# Designing a minibinder for a flavin reductase like domain-containing protein

Target: MNDDAYRQKQMEAYPLNKLARLLEPGPLVLVTTGHQDNSNIMTMGFHMMVQHDPPLIAFVMGPWDFSHKALVETGTCVIAIPGADLMEKAVDIGNCSGAETDKFKRFNLDPLDAEIVGAPLIKQCLANIECRVVDTQLSEKYNLFVVEAVRAWVNRSRKEQRIFHHKGDGTFSLDGRTIDMKARMTKWKEITA

Starting binder: MIEYMRREIKRLIELAKGNPELNEFLKKLLENLEEAVEKGDEAALFIINFVLEATKHSMQWEN

Backbone model:
Amino acid sequence: MNDDAYRQKQMEAYPLNKLARLLEPGPLVLVTTGHQDNSNIMTMGFHMMVQHDPPLIAFVMGPWDFSHKALVETGTCVIAIPGADLMEKAVDIGNCSGAETDKFKRFNLDPLDAEIVGAPLIKQCLANIECRVVDTQLSEKYNLFVVEAVRAWVNRSRKEQRIFHHKGDGTFSLDGRTIDMKARMTKWKEITA
Amino acid sequence: MIEYMRREIKRLIELAKGNPELNEFLKKLLENLEEAVEKGDEAALFIINFVLEATKHSMQWEN
């Protein structure tokens, strides 16, 4: 099965006007950059939604990270959201440099061709967000990137669907159950519907 | 907020002595902070503080 057929069969296109719902909970994410044989995966816990429509995400990525050169040169990346079954791999990914290892092979993760960007999706992740850099002034001065999500995919076939959160100190919290409070939040539909 | 940012950037410069690109960036960030303070540039101060905190988190990973 080629990557386009796999994406269409095993993943669901996620609407961009709801993109913030994937990131506002504060997941630890994996970021891919580059293309095919020259790609990397990096670990990132500090990111922020800065706009809903079009969806814009901000994060810092400096030249001390292997992925920085590819991000600057291609202007694209994928933000992938690992489920809790990938927690140890996500830590191990962040503890080594893509300059020294092929992290897809090392950690037994499968790249998939993205639809729009050149950076690979991560097959084992719960979500994959294809992103394009849209600001060059803040990135040049401060290594602060603003990217636009241009395509998003979710994978509902994974047994483990809980995301996890780095608390900033090497400890992690795991999602519990989703609890529906829409009836108590009397204004949410008027703002977000 | 400003004294916190000064203290933290200086601390991170020391921690980054083994990483020339990060060390150089942090020294420039401190210069940008002092310029923003002198000019009363509140938007730059906000951006610098966000970048400082994000850089601190980035330093926890080798990537």
């Amino acid at each position: 099965m080629n990557d386009d057929a796999y994406r269409q069969k095993q993943m669901e296109a996620y609407p961009l006007n709801k993109l913030a719902r994937l990131l506002e909970p504060g997941p630890l994410v994996l970021v891919t950059t580059g293309h095919q044989d020259n790609s990397n995966i990096m670990t990132m816990g500090f990111h922020m939604m800065v706009q809903h429509d079009p969806p814009l995400i901000a994060f810092v990525m400096g030249p001390w990270d292997f992925s920085h050169k590819a991000l600057v040169e291609t202007g694209t990346c994928v933000i992938a959201i690992p489920g809790a079954d990938l927690m140890e791999k996500a830590v191990d990914i962040g503890n080594c440099s893509g300059a020294e290892t092929d992290k897809f092979k090392r950690f037994n993760l499968d790249p998939l061709d993205a639809e729009i960007v050149g950076a690979p999706l991560i097959k084992q992740c719960l979500a994959n967000i294809e992103c394009r850099v849209v600001d060059t002034q803040l990135s040049e001065k401060y290594n602060l990137f603003v990217v636009e999500a241009v395509r998003a995919w979710v994978n509902r076939s994974r047994k483990e669907q809980r995301i996890f959160h780095h608390k900033g100190d090497g400890t992690f919290s795991l999602d519990g159950r989703t609890i529906d409070m829409k009836a108590r939040m009397t204004k949410w539909k008027e703002i977000t519907a | 907020m400003i004294e916190y940012m000064r203290r933290e950037i200086k601390r991170l410069i020391e921690l980054a002595k083994g990483n020339p690109e990060l060390n150089e960036f942090l020294k420039k960030l401190l210069e940008n902070l002092e310029e923003a303070v002198e000019k009363g540039d509140e938007a730059a101060l906000f951006i610098i503080n966000f970048v400082l905190e994000a850089t601190k988190h980035s330093m926890q990973w080798e990537n």

All structures and binding effects here are computed estimates, and none has been tested experimentally.

## L22->K, E53->Q, W61->F and E62->Q

Is a binder mutant with these four substitutions worth pursuing?

Result: No, it is predicted to bind far worse, so the starting design remains the parent. In the binder's terminal loop, the smaller F61 keeps target T43 and G94 but loses V91. K22, Q53 and Q62 keep their predecessors' contacts, yet binder V51 slips off target V60 and L144. No single substitution can be blamed.

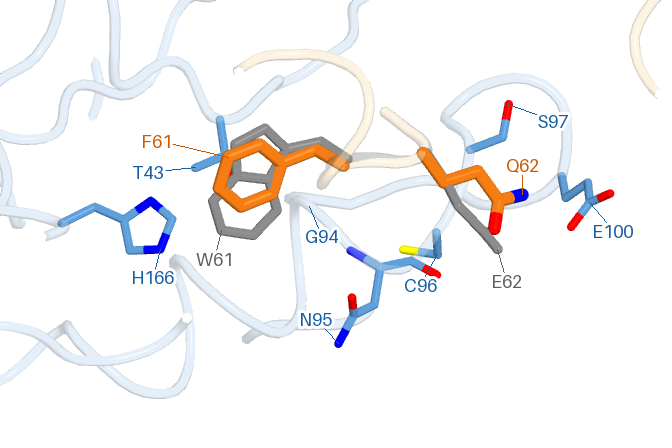
E62->Q and W61->F near target T43, G94, N95 and C96, with old side chains gray, new ones orange and target residues blue. Dashes in these pictures mark polar contacts in a single prediction; some don't hold up in repeat predictions, and the text doesn't count them.

## F25->D

Consider F25->D. Does it raise, lower or preserve binding?

Result: It sharply lowers predicted binding and is dropped. The parent's F25, in helix 2, lies against target W64, Y142 and N143, whereas the mutant has no reliable placement. A short, charged side chain probably suits these aromatic neighbors poorly.

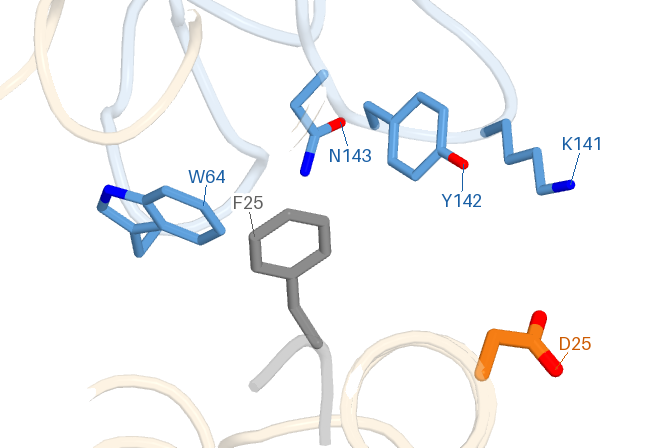
F25->D, laid onto the parent's pose, near target W64, Y142 and N143.

## I47->S, E53->G, T55->I and E62->S

Do these substitutions reduce binding?

Result: Yes, predicted binding falls steeply, and the parent stays. In binder helix 3, S47 loses isoleucine's contact with target L138, and G53 only grazes target F46. Binder I55 still meets target W64, and S62 adds a hydrogen bond to the target's N95 backbone. Lost packing and a helix destabilized by glycine are plausible causes, though neither is isolated.

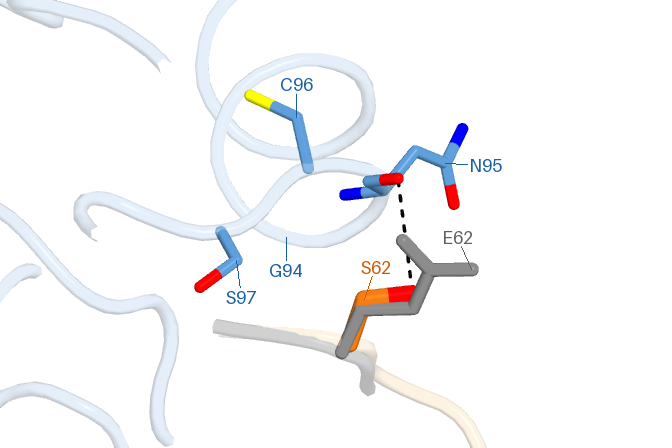
E62->S beside target G94, N95, C96 and S97.

## E21->A, I47->F, S58->E and E62->R

Suppose someone swaps in these four. Would that be an upgrade?

Result: No, the prediction is a large downgrade, and the set is discarded. Binder A21 hardly reaches target P63, F47 loses target Y142, and R62 no longer rests on target N95 and C96. Binder E58 does pick up target M44, but that apparently cannot offset the scattered losses.

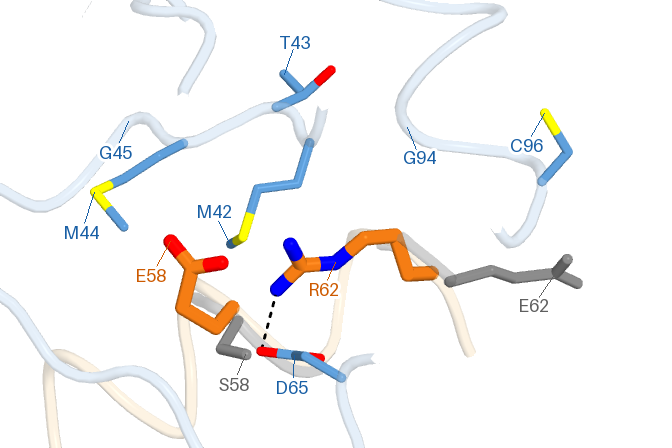
E62->R and S58->E near target M44, D65, G94 and C96.

## E21->F

Is the E21->F mutant worth pursuing?

Result: No, its modeled binding is far worse, so E21 stays. This helix 2 glutamate rests on target P63, while phenylalanine only brushes P63 and W64. Binder E62 also loses target N95. The ring seems to find no useful seat, showing that added hydrophobic bulk need not add packing.

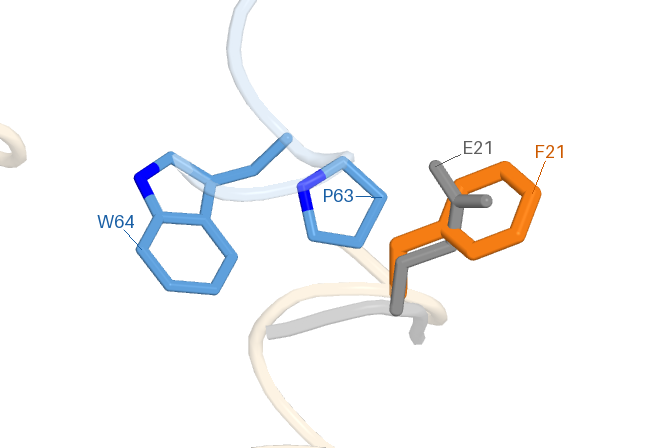
E21->F near target P63 and W64.

## S58->D

Consider S58->D. Does binding rise, fall or hold?

Result: It roughly holds in the prediction, and the parent is unchanged. S58, late in binder helix 3, scarcely contacts target W64. Aspartate forms a hydrogen bond to W64 but sits near the negative charge of target D65, so attraction and repulsion may cancel.

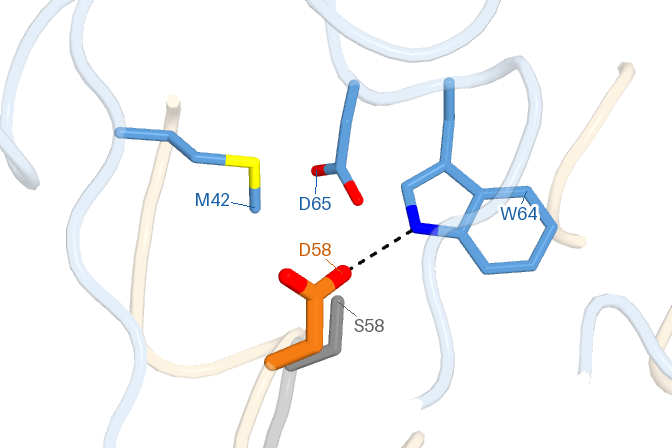
S58->D near target M42, W64 and D65.

## F25->H

Does F25->H reduce binding?

Result: No, it increases predicted binding, and this mutant becomes the parent. Binder H25 gives up phenylalanine's contact with target Y142, but still lies against W64 and N143 and adds a hydrogen bond to N143. Unlike aspartate, histidine offers a flat ring as well as polar atoms, which probably suits this partly aromatic, partly polar site.

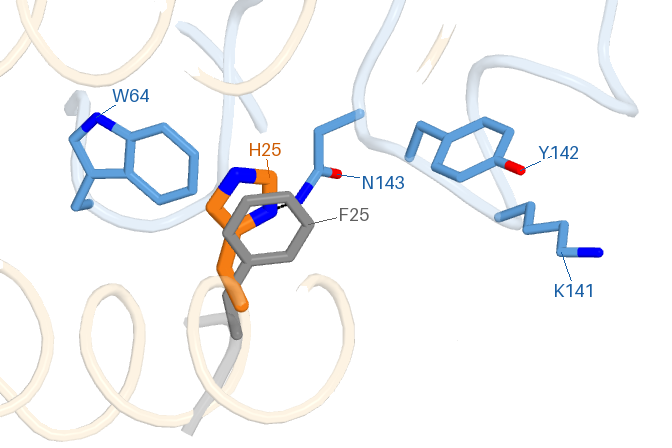
F25->H among target W64, K141, Y142 and N143.

## F50->L

Suppose someone swaps in F50->L. Is that an upgrade?

Result: No, it is a predicted downgrade, so F50 stays. From binder helix 3, phenylalanine spans target F46, M48 and L144. Leucine keeps the latter two but misses F46, which binder E53 also loses. The patch appears to need a broader side chain.

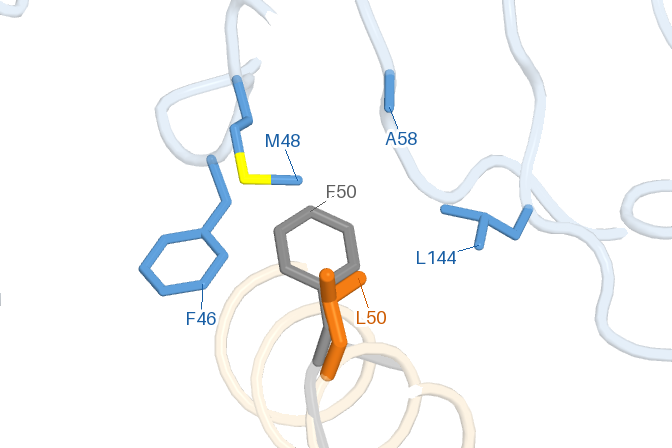
F50->L against target F46, M48, A58 and L144.

## L22->R, H25->F, E53->Q and W61->F

Is this combination worth pursuing?

Result: No, it is expected to bind far worse and is set aside. Restoring binder F25 regains target Y142 but forfeits the hydrogen bond to N143. R22 and Q53 keep their target partners, W64 and F46. As in the first mutant, binder F61 loses target V91, and binder V51 loses target V60 and L144. The repetition casts suspicion on W61->F or a positive charge at binder position 22, without separating them.

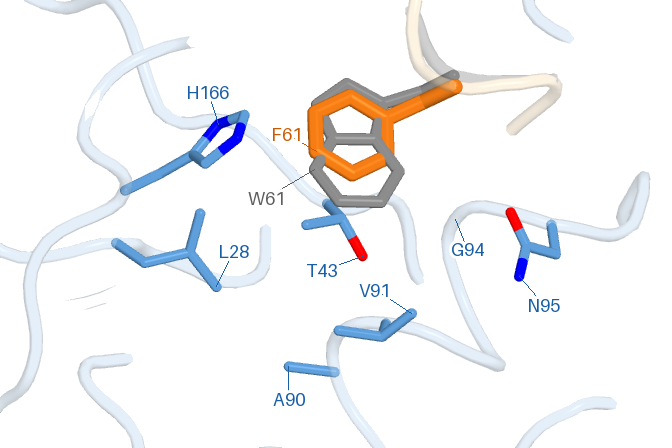
W61->F near target T43, V91, G94 and H166.

## N32->S, A54->N, T55->V and E62->Q

Consider these four together. Do they raise, lower or preserve binding?

Result: They lower it greatly in the model, and the parent stands. The mutant has no dependable pose, so only the old contacts offer clues. Binder N32 meets target Y142, and the small A54, in helix 3, lies against target F46 and V60. A larger, polar asparagine may not fit there, though the other substitutions could contribute.

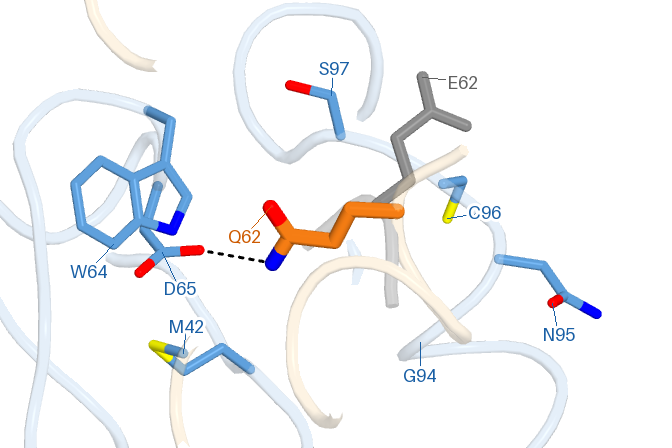
E62->Q near target G94, N95, C96 and S97.

## E21->F, N32->S, A54->Q and T55->S

Does this set reduce binding?

Result: Yes, predicted binding drops sharply, and nothing is carried forward. Again the binder cannot be placed with confidence. E21->F is already unfavorable alone, and this mutant shares with the previous one both N32->S and a larger polar residue at binder position 54. Crowding at target F46 and V60 remains only one possible explanation.

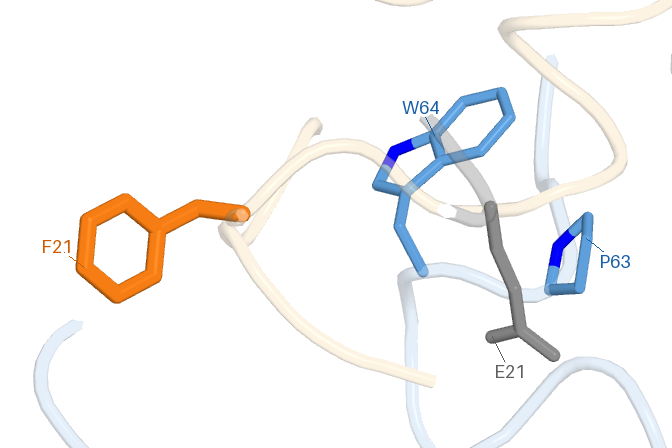
E21->F, laid onto the parent's pose, near target P63 and W64.

## F50->M

Suppose someone swaps in F50->M. Would binding benefit?

Result: No, the model indicates a downgrade, and F50 is retained. Binder M50 touches target M48 but loses F46 and L144. Methionine and leucine are both hydrophobic and both miss F46, suggesting that the aromatic ring's shape matters here.

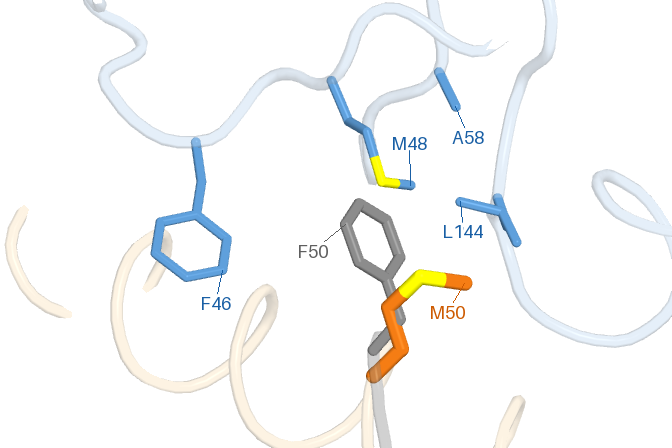
F50->M against target F46, M48, A58 and L144.

## V51->G

Is the V51->G mutant worth pursuing?

Result: No, computed binding is far worse, so V51 stays. This helix 3 valine nestles among target V60, Y142 and L144. Glycine only skims V60, and binder L29 loses target Y142 too. Removing the side chain probably leaves a hydrophobic cavity and may loosen the helix.

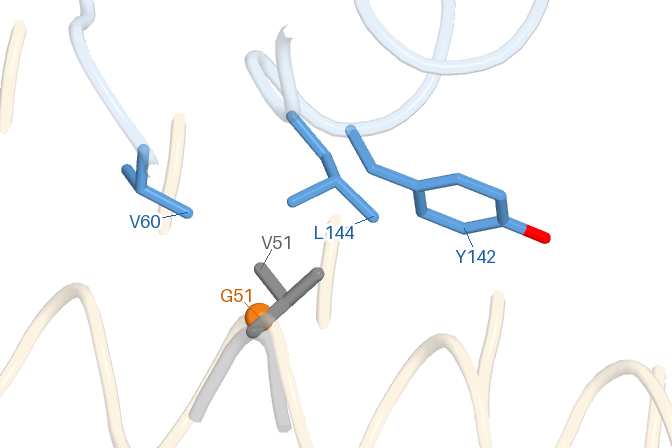
V51->G near target V60, Y142 and L144.

## L33->F

Consider L33->F. Does it raise, lower or preserve binding?

Result: It raises predicted binding, and the mutant becomes the parent. Neither side chain at this helix 2 position touches the target consistently. Elsewhere, binder I47 gains target L138, while binder N63 loses a hydrogen bond to target N40. These contacts do not explain the gain, which might come from packing within the binder.

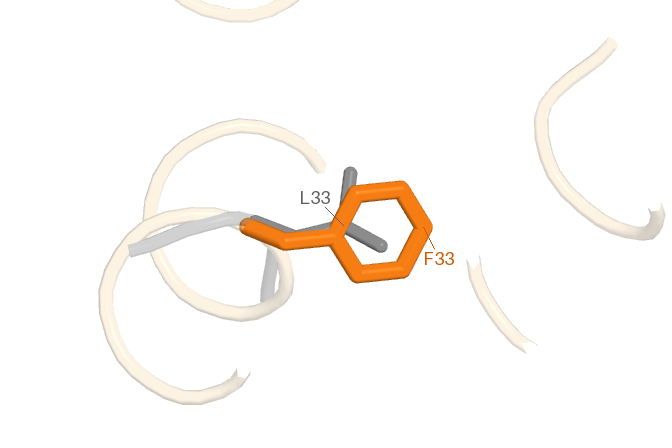
L33->F, with no target residue close enough to be drawn.

## H57->D

Does H57->D reduce binding?

Result: No, modeled binding holds, and the parent keeps H57. In binder helix 3, histidine leans on target F46. Aspartate touches G45 and F46 and hydrogen-bonds to their backbone. The cost of drawing a charged group away from water may offset those bonds.

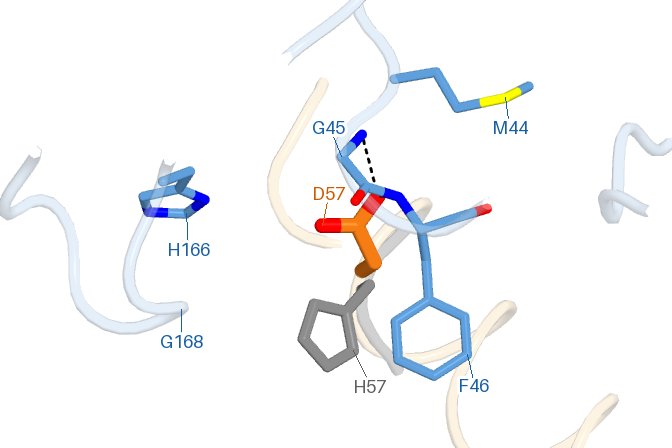
H57->D beside target M44, G45, F46 and H166.

## S58->D

Suppose someone swaps S58->D into the current parent. Is that an upgrade?

Result: No, the prediction is more of a wash, and S58 stays. In this parent, serine already hydrogen-bonds to target W64. Aspartate keeps that bond while bringing a like charge near target D65, so it offers no evident advantage.

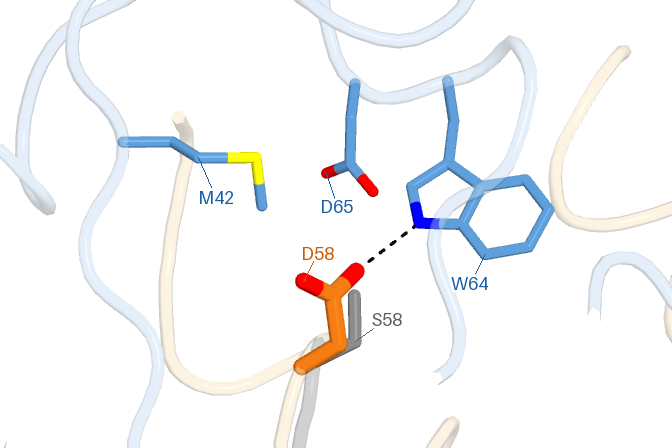
S58->D near target M42, W64 and D65.

## N32->Y, N49->L, E62->Q and N63->D

Is a mutant with these four worth pursuing?

Result: Yes, it is predicted to bind better and becomes the parent. In binder helix 2, Y32 reaches target K141 as well as Y142. Binder L49, like the asparagine before it, makes no consistent target contact. Binder Q62 keeps its backbone hydrogen bond to target G94 and removes a negative charge near target E100.

The binder's last residue changes partners. N63 hydrogen-bonds to the backbone of target T43, G94 and C96. D63 instead forms a salt bridge with target K103 and hydrogen bonds to N40, F66, S67, S97 and G98, despite the nearby charge of D65. This network is a plausible contributor, but no substitution is isolated, and E62->Q also appears in mutants that fare poorly.

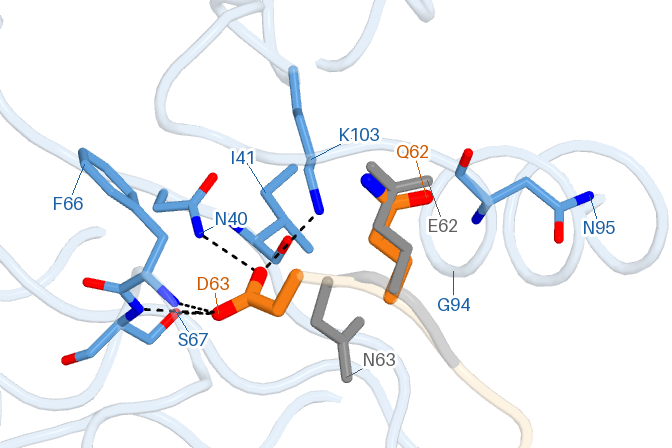
N63->D and E62->Q near target N40, F66, S67, G94, N95 and K103.

## E53->Q

Consider E53->Q. Does it raise, lower or preserve binding?

Result: It preserves predicted binding, and the parent is kept. Both side chains rest on target F46 from binder helix 3, so the charge seems unimportant. The earlier mutants containing E53->Q therefore probably suffer from their other substitutions, although their parents differ from this one.

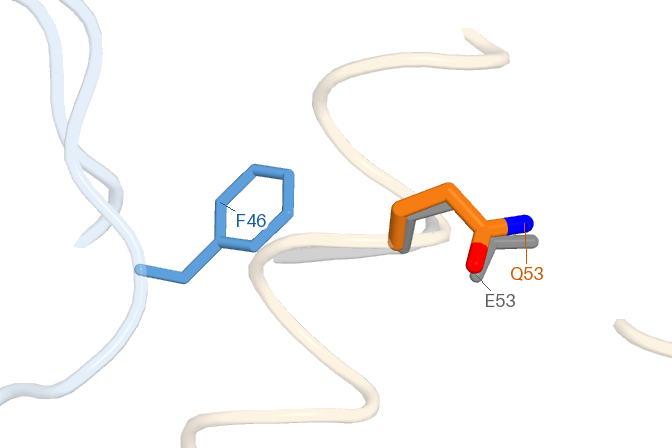
E53->Q beside target F46.

## What this target wants from a binder

The best design carries F25->H, N32->Y, L33->F, N49->L, E62->Q and N63->D. It has a confidently modeled interface and is predicted to bind far better than the start.

Final binder: MIEYMRREIKRLIELAKGNPELNEHLKKLLEYFEEAVEKGDEAALFIILFVLEATKHSMQWQD

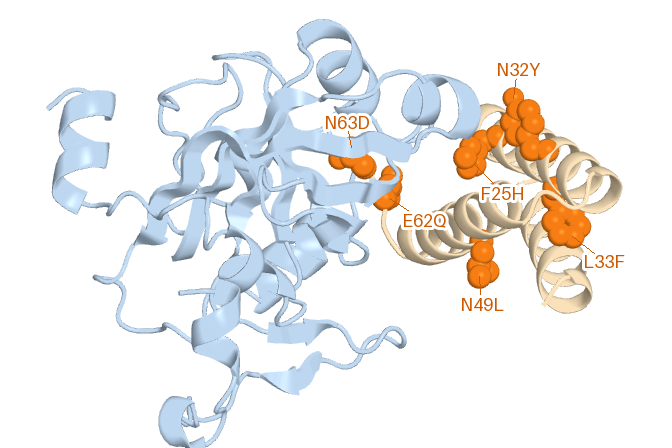
The final complex, with the target pale blue, the binder pale orange and side chains that differ from the start as orange spheres.

The predictions favor a hydrophobic center on binder helix 3, facing target F46, M48, V60, Y142 and L144. Keep an aromatic ring at binder position 50 and a compact nonpolar side chain at 51. The small A54 and the nonpolar I47 also seem worth keeping, though they are changed only in combinations.

On helix 2, the predictions favor H25, which can both pack and hydrogen-bond at target W64 and N143. They also favor retaining E21 against target P63 and using F33, which apparently acts indirectly. Binder L22 covers target W64, while L29 and Y32 cover Y142.

In the binder's terminal loop, the favored arrangement is a large W61 reaching target V91, a neutral Q62 with its backbone bonded to target G94, and an acidic D63 paired with target K103. Support for Y32, L49, Q62 and D63 is collective, and W61 is never replaced alone.

The predictions argue against aspartate at binder position 25, phenylalanine at 21, leucine or methionine at 50 and glycine at 51, and more tentatively against larger polar residues at 54. Positions 53, 57 and 58 tolerate the single substitutions tried, but extra hydrogen bonds at 57 or 58 bring no clear predicted gain.